Scientist: The target is the Streptomyces immunity protein Imm1, or possibly one domain of it: MELPAIRKRQCRNGRNVLEFKVRAYYNRSHIDGLAVISTPEDVDTLIEALASGPEFENMATLYSLQREFLPTGVPDHEFLIGANRERLLGIVSYIDDANYLSLGSPEARNEEIVEYYIDDNAREFPASAEIPIPIAREAVKEFLLSGGQRPTCVAWQKEPEI

The starting binder is a nanobody, numbered sequentially along its chain: QVQLVESGGGLVQAGDSLRLSCAASGRTDSIKAMAWFRQAPGKEREFVAAIRDIGGSTYYADSVRGRFTISKDNAKNTVNLRMNSLKSEDTAIYYCAAGSSRGYGLLRFEELYEYWGQGTQVTVSS

Computed backbone of the complex, before any changes:
């Protein structure tokens, strides 16, 4: 009396799901404790929440626990992700010693402004920064799996300092 | 490497106005955002207002929006908080904070801010 042999997928490395930890704010309930993003599926949940959630909550802020904190006790980076269901577009921004913003359509003009909302506050971005939501989703997954490095699947522009 | 000094706290009556100031000194060219937080007795420290260095965008907690105004004097590296229509619930120690290379996301989180002042007491009676 024995169970049939089940083909077991081999764990290939010492980096299990628990090693990929990102803290995120994407819902007002996270004011009392930031969410933990550990898996690519958690990223899908976050993206769907931004795209289908309340009109005032379509941008999130993230940082990786796999990065060292600055001596002052703050994270050494920040990653922003926004999603707009009506336009089928999103935005990502990566902030460390420099400020990087996604670069989407070359036809978009920097004078056109789009808004994303986090914590009831509007954030303004040039329309040229919007990218397809699937690309933004891939960027967040790369951020998670790389331990908080700036994604390579997105073209970047330096954020204007106006 | 950045020092922040608050001033302007005191005892006032409900309905009064008060103006807090925070002067930054040291390596201030790296500051991207400045904020006010407050801590009432027995409570967690909470976000009040923030201002970005470039562009001057302002952000407010719901409890103070419409009553408080944050502003920055870049020539003096000073951020101000004008508090109108004060309520007893506004009684707290008010802290100035500054952050250097982040601030495009959520400005309410203490983790954004690297430098903190010692705080100034505001007490609103009756």
């Amino acid at each position: 009396m024995e169970l049939p042999a089940i083909r077991k997928r081999q764990c290939r490395n010492g980096r299990n799901v628990l090693e990929f930890k990102v803290r995120a704010y994407y819902n007002r309930s996270h004011i009392d404790g930031l969410a933990v993003i550990s898996t690519p599926e958690d990223v899908d949940t976050l993206i769907e929440a931004l795209a289908s959630g309340p009109e005032f909550e379509n941008m999130a802020t993230l940082y990786s626990l796999q990065r060292e904190f600055l001596p002052t006790g703050v994270p050494d980076h920040e990653f922003l992700i926004g999603a707009n269901r009506e336009r089928l577009l999103g935005i990502v921004s990566y902030i460390d010693d420099a400020n990087y913003l996604s670069l989407g359509s070359p036809e978009a003009r920097n004078e056109e402004i789009v808004e994303y909302y986090i914590d009831d506050n509007a954030r303004e971005f040039p329309a040229s920064a919007e990218i397809p939501i699937p690309i933004a989703r891939e960027a967040v997954k790369e951020f998670l799996l790389s331990g908080g490095q700036r994604p390579t699947c997105v073209a970047w522009q330096k954020e204007p300092e106006i | 490497q950045v020092q922040l000094v608050e001033s302007g706290g005191g005892l006032v009556q409900a309905g009064d106005s008060l103006r807090l100031s925070c002067a930054a000194s040291g390596r201030t060219d790296s500051i991207k955002a400045m904020a006010w937080f407050r801590q009432a007795p027995g409570k967690e420290r909470e976000f009040v207002a923030a201002i970005r260095d470039i562009g001057g965008s302002t952000y407010y907690a719901d409890s103070v929006r419409g009553r408080f105004t944050i502003s920055k004097d870049n020539a003096k590296n000073t951020v101000n908080l004008r508090m109108n229509s004060l309520k007893s619930e506004d009684t707290a120690i008010y802290y100035c904070a500054a952050g250097s290379s982040r601030g495009y996301g959520l400005l309410r989180f203490e983790e954004l801010y690297e430098y903190w002042g010692q705080g100034t007491q505001v007490t609103v009676s009756s």

How does it sit?

Colleague: Mostly through CDR3, which lies against target residues including Tyr25, Ile31, Val74 and Ile95. The binder's Asp62 and Arg108 form salt bridges with target Arg28 and Asp119, respectively. All structures and outcomes here are computed predictions, not laboratory measurements.

Scientist: What about valine in place of Tyr59, in CDR2, which rests on target Asn121?

Colleague: It is predicted to be neutral and is not kept. Valine only grazes target Asp119 and Asn121, so the ring seems dispensable.

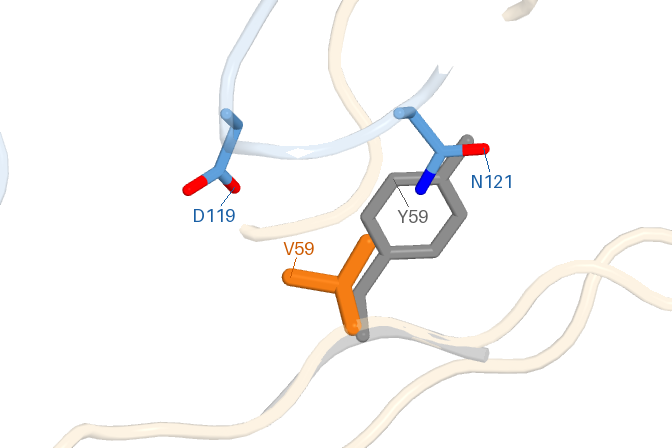
Valine in place of Tyr59 near target Asp119 and Asn121, with the old side chain gray, the new one orange and target residues blue. Throughout, dashed lines are the polar contacts of just the one model drawn; a bond that most other predictions lack is treated as absent in the text.

Scientist: And tyrosine in place of Leu106, which packs from CDR3 against target Tyr25, Thr61, Ile118 and Asp119?

Colleague: That is predicted to be damaging. No reliable pose emerges, perhaps because the larger ring cannot fit there.

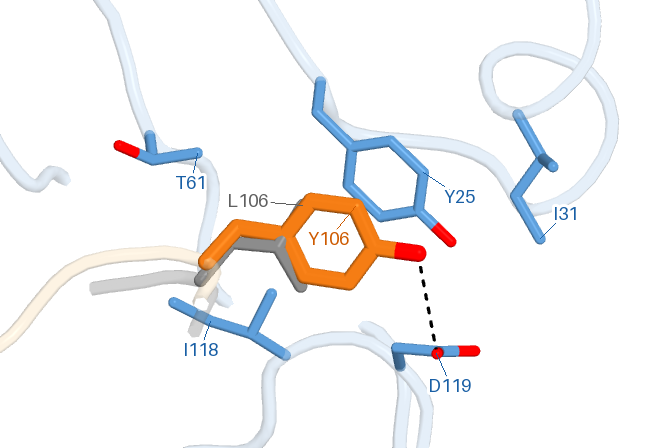
Tyrosine in place of Leu106, with target Tyr25, Thr61, Ile118 and Asp119.

Scientist: In CDR2, Arg52 sits near another positive charge, target Arg123. Aspartate in place of Arg52?

Colleague: Predicted affinity decreases, and the binder's placement becomes uncertain. Reversing the charge might seem attractive, but the contacts leave the loss unexplained.

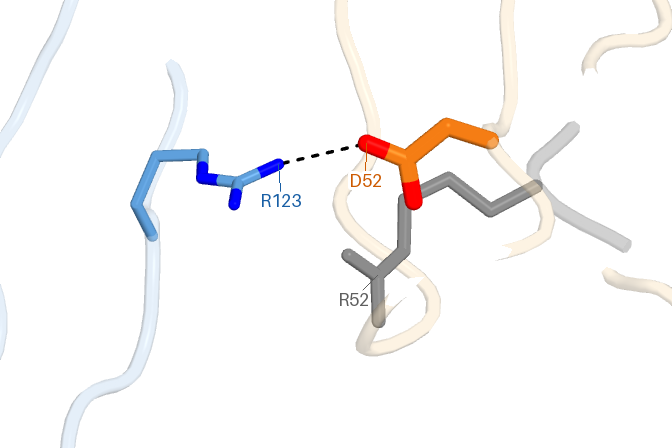
Aspartate in place of Arg52, with target Arg123.

Scientist: What of glutamate in place of Tyr104, the CDR3 residue against target Ile95 and Arg123?

Colleague: It is predicted to be highly advantageous and becomes the running best. The pose shifts. Glu104 forms a salt bridge with target Arg123, packs on Leu80 and Ile95, and makes a backbone hydrogen bond to Glu78. Binder Arg52 now pairs with target Glu159. These charge pairs probably outweigh Glu104's own closeness to Glu159.

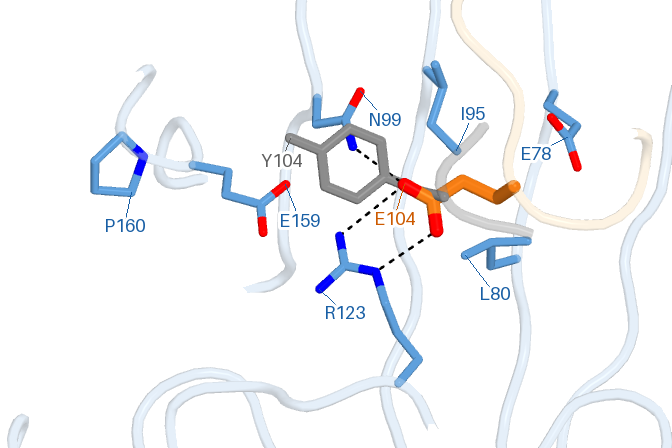
Glutamate in place of Tyr104, with target Glu78, Leu80, Ile95, Arg123 and Glu159.

Scientist: In that pose, CDR3's Phe109 touches target Met1. Tyrosine in place of Phe109?

Colleague: The design is computed to be strongly unfavorable, with no dependable pose. The added hydroxyl may be hard to accommodate in nonpolar surroundings.

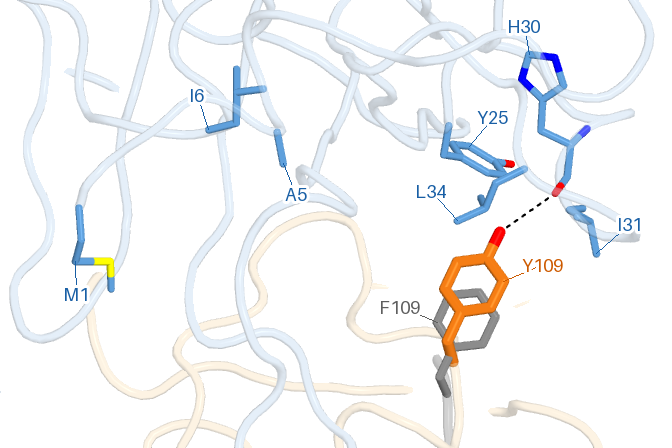
Tyrosine in place of Phe109, with target Met1, Ile6, Tyr25 and Ile31.

Scientist: How about alanine in place of Ser101, a CDR3 residue without a stable target contact?

Colleague: Predicted affinity decreases sharply. Alanine just brushes target Val74, and binder Arg52 loses its bridge to target Glu159. The effect may be indirect, through the loop's shape.

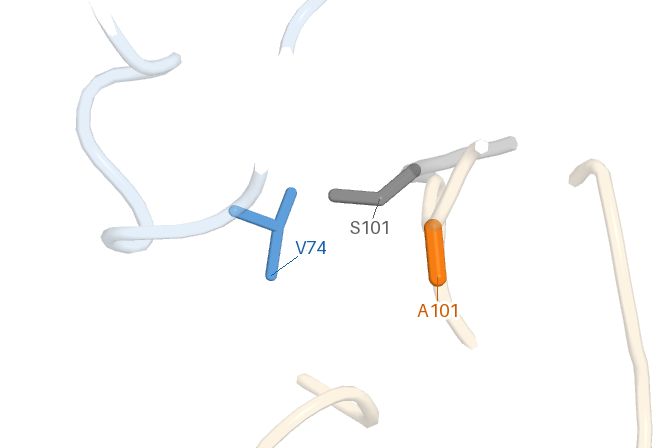
Alanine in place of Ser101, with target Val74.

Scientist: Asp53 in CDR2 also lacks a stable target contact. Tryptophan in place of Asp53?

Colleague: This is predicted to be beneficial and joins the running best. Tryptophan makes no lasting contact either, though binder Leu106 gains a backbone hydrogen bond to target Glu78. The contacts offer no direct explanation.

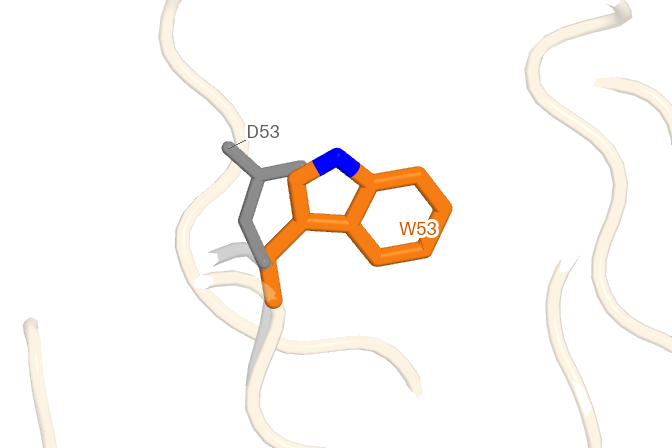
Tryptophan in place of Asp53, with no target residue close enough to draw.

Scientist: And leucine in place of Gly103, in CDR3, which skims target Glu78?

Colleague: Predicted affinity increases, so it is carried forward too. Leucine packs against target Pro75, His77 and Glu78, plausibly filling space that glycine leaves empty.

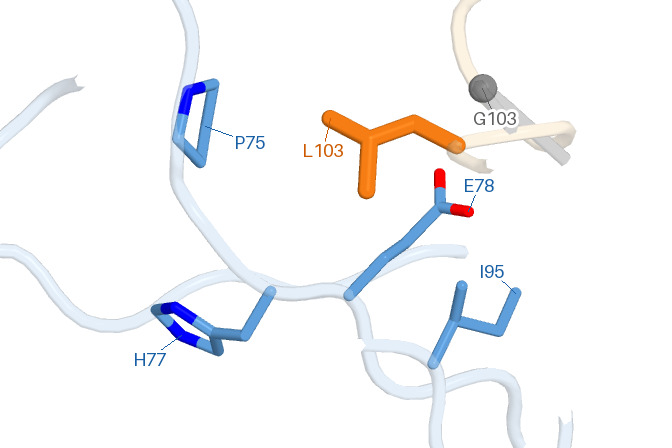
Leucine in place of Gly103, with target Pro75, His77 and Glu78.

Scientist: CDR3's Leu112 leans on target Val74. What does alanine in place of Leu112 do?

Colleague: It is predicted to be helpful and enters the running best. Alanine hardly reaches Val74, but binder Leu103 moves onto it from Pro75 and His77, and binder Arg65 hydrogen-bonds to target Asp120's backbone. The smaller side chain may let the loop resettle.

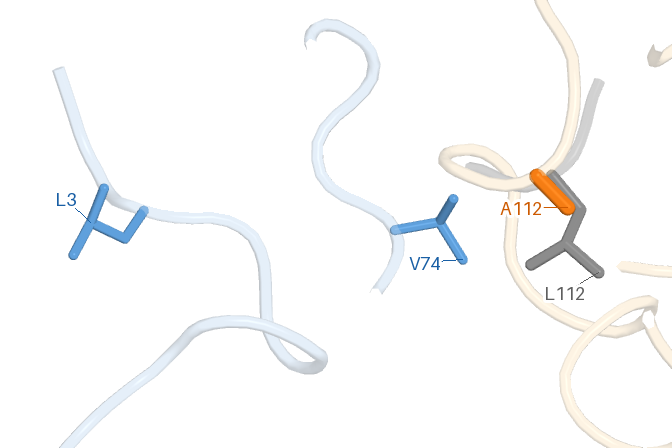
Alanine in place of Leu112, with target Leu3 and Val74.

Scientist: What about tyrosine in place of Ser57, in CDR2, which lightly touches target Arg123?

Colleague: It is predicted to be neutral and is left out. Tyrosine packs on and hydrogen-bonds with target Arg123 and Glu124, so extra contacts need not improve a design.

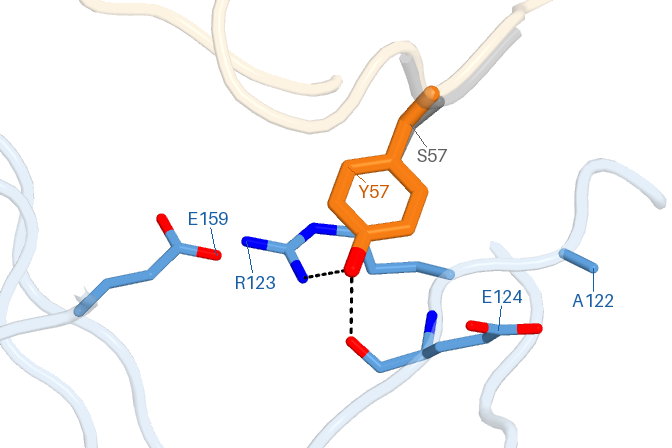
Tyrosine in place of Ser57, with target Arg123 and Glu124.

Scientist: CDR3's Glu111 lies against target Pro4, Ile6 and Thr72 through Val74, with a backbone hydrogen bond to Thr72. Tyrosine in place of Glu111?

Colleague: That is predicted to be harmful. Tyrosine packs only on target Leu3 and Val74, and the hydrogen bond goes. The ring probably fits this stretch poorly.

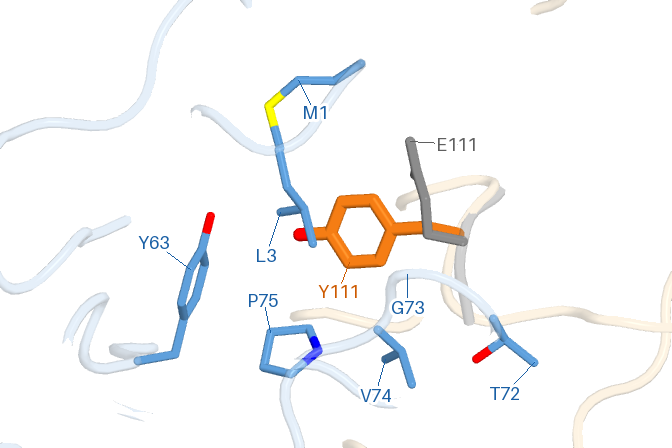
Tyrosine in place of Glu111, with target Leu3, Thr72, Gly73 and Val74.

Scientist: Arg102 in CDR3 packs on target Asp97 and Ala98, hydrogen-bonds to Asp97's backbone and pairs with Glu161. Glutamate in place of Arg102?

Colleague: It is predicted to be severely deleterious. Glutamate loses both bonds and merely grazes target Ile95, Asp96 and Ala98. This acidic patch likely repels it.

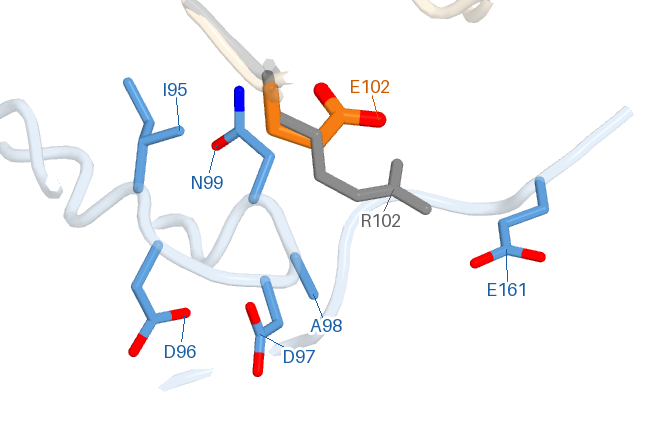
Glutamate in place of Arg102, with target Asp96, Asp97, Ala98 and Glu161.

Scientist: Binder Tyr59 still rests on target Asn121. Leucine in place of Tyr59?

Colleague: It is predicted to be tolerated, leaving the running best unchanged. Leucine keeps that contact and, like valine, suggests no ring is needed.

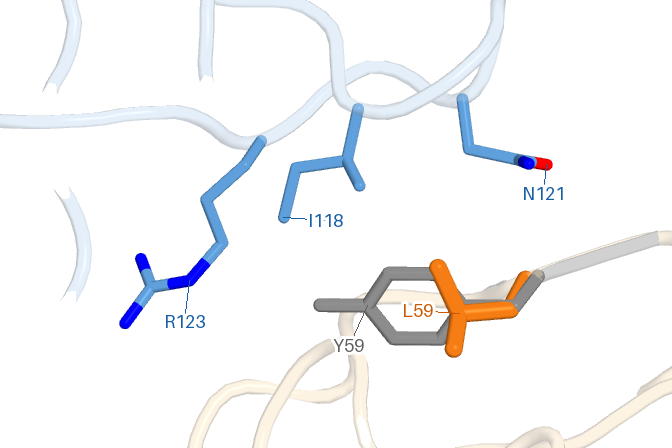
Leucine in place of Tyr59, with target Ile118, Asn121 and Arg123.

Scientist: And tyrosine in place of Arg102, giving an uncharged ring where arginine meets target Asp97, Ala98 and Glu161?

Colleague: Predicted affinity decreases greatly. Tyrosine packs on Asp97 but makes neither the hydrogen bond nor the salt bridge. Since glutamate loses these too, arginine's charge and bonding probably matter.

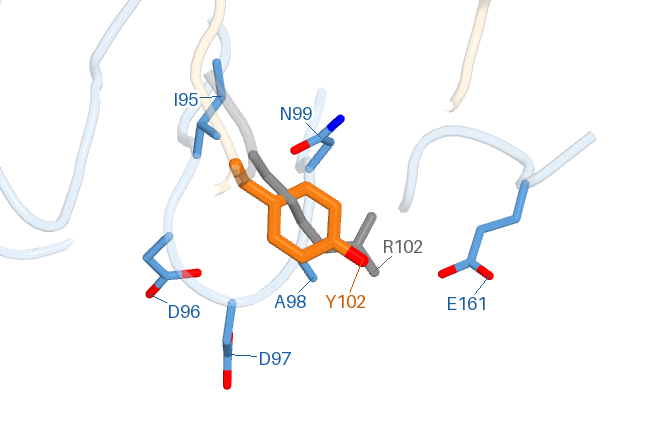
Tyrosine in place of Arg102, with target Asp97, Ala98 and Glu161.

Scientist: Binder Ser101 now brushes target Leu70. Isoleucine in place of Ser101?

Colleague: It is predicted to be harmless, but is not adopted. Isoleucine packs on target Leu70 and Val74. That might offset losing serine in a way alanine cannot, though the two substitutions are made in different designs.

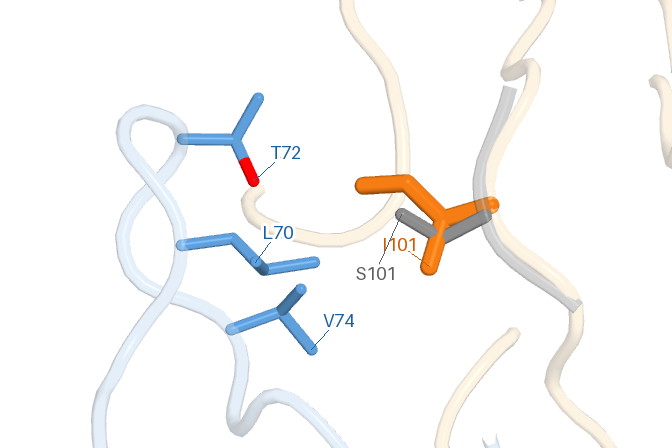
Isoleucine in place of Ser101, with target Leu70 and Val74.

Scientist: What of serine in place of Gly105, whose backbone in CDR3 hydrogen-bonds to target Glu78?

Colleague: It is computed to be very unfavorable. Serine keeps that bond, adds another to Glu78 and packs on target Thr61. But binder Leu103 loses target Val74, and binder Glu104 loses target Ile95, suggesting that even a small side chain displaces the loop.

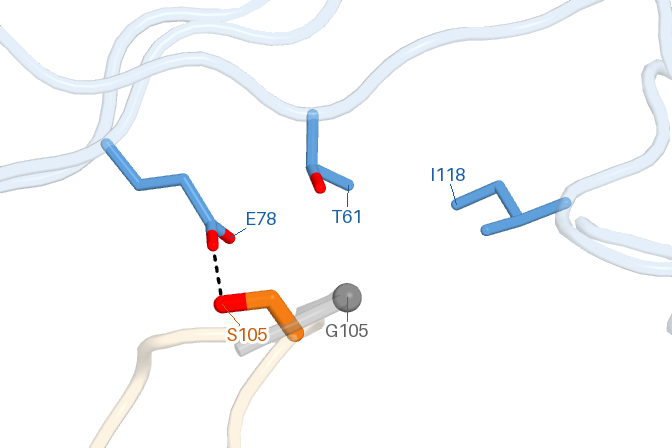
Serine in place of Gly105, with target Thr61, Glu78 and Ile118.

Scientist: Which design is best overall?

Colleague: The one combining Trp53, Leu103, Glu104 and Ala112. It is predicted to bind far better than the start, with a confidently modelled interface: QVQLVESGGGLVQAGDSLRLSCAASGRTDSIKAMAWFRQAPGKEREFVAAIRWIGGSTYYADSVRGRFTISKDNAKNTVNLRMNSLKSEDTAIYYCAAGSSRLEGLLRFEEAYEYWGQGTQVTVSS

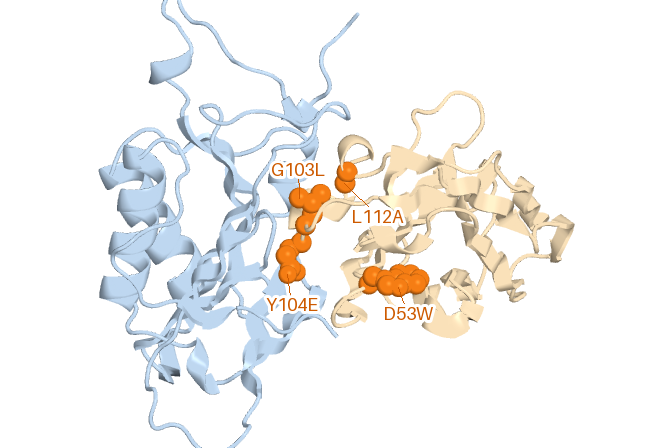
The final complex, with the target pale blue, the binder pale orange and the substituted side chains as orange spheres.

Scientist: So what does this target want from a binder?

Colleague: The predictions favor a CDR3 with matched charges: Arg102 toward target Asp97 and Glu161, and Glu104 toward target Arg123. They favor glycine at 105, leucine at 103 and 106 against target Val74, Phe109 against target Ile6, Glu111 along target Thr72, and a small residue at 112. The backbone of binder residues 104 to 106 bonds to target Glu78. In CDR2, they favor Arg52 paired with target Glu159 and, for unclear reasons, Trp53, while positions 57 and 59 appear permissive.

They weigh against acids at 52 or 102, alanine at 101, serine at 105, and tyrosine at 102, 106, 109 or 111. Complementary charge and an undisturbed loop seem to count for more than added contacts.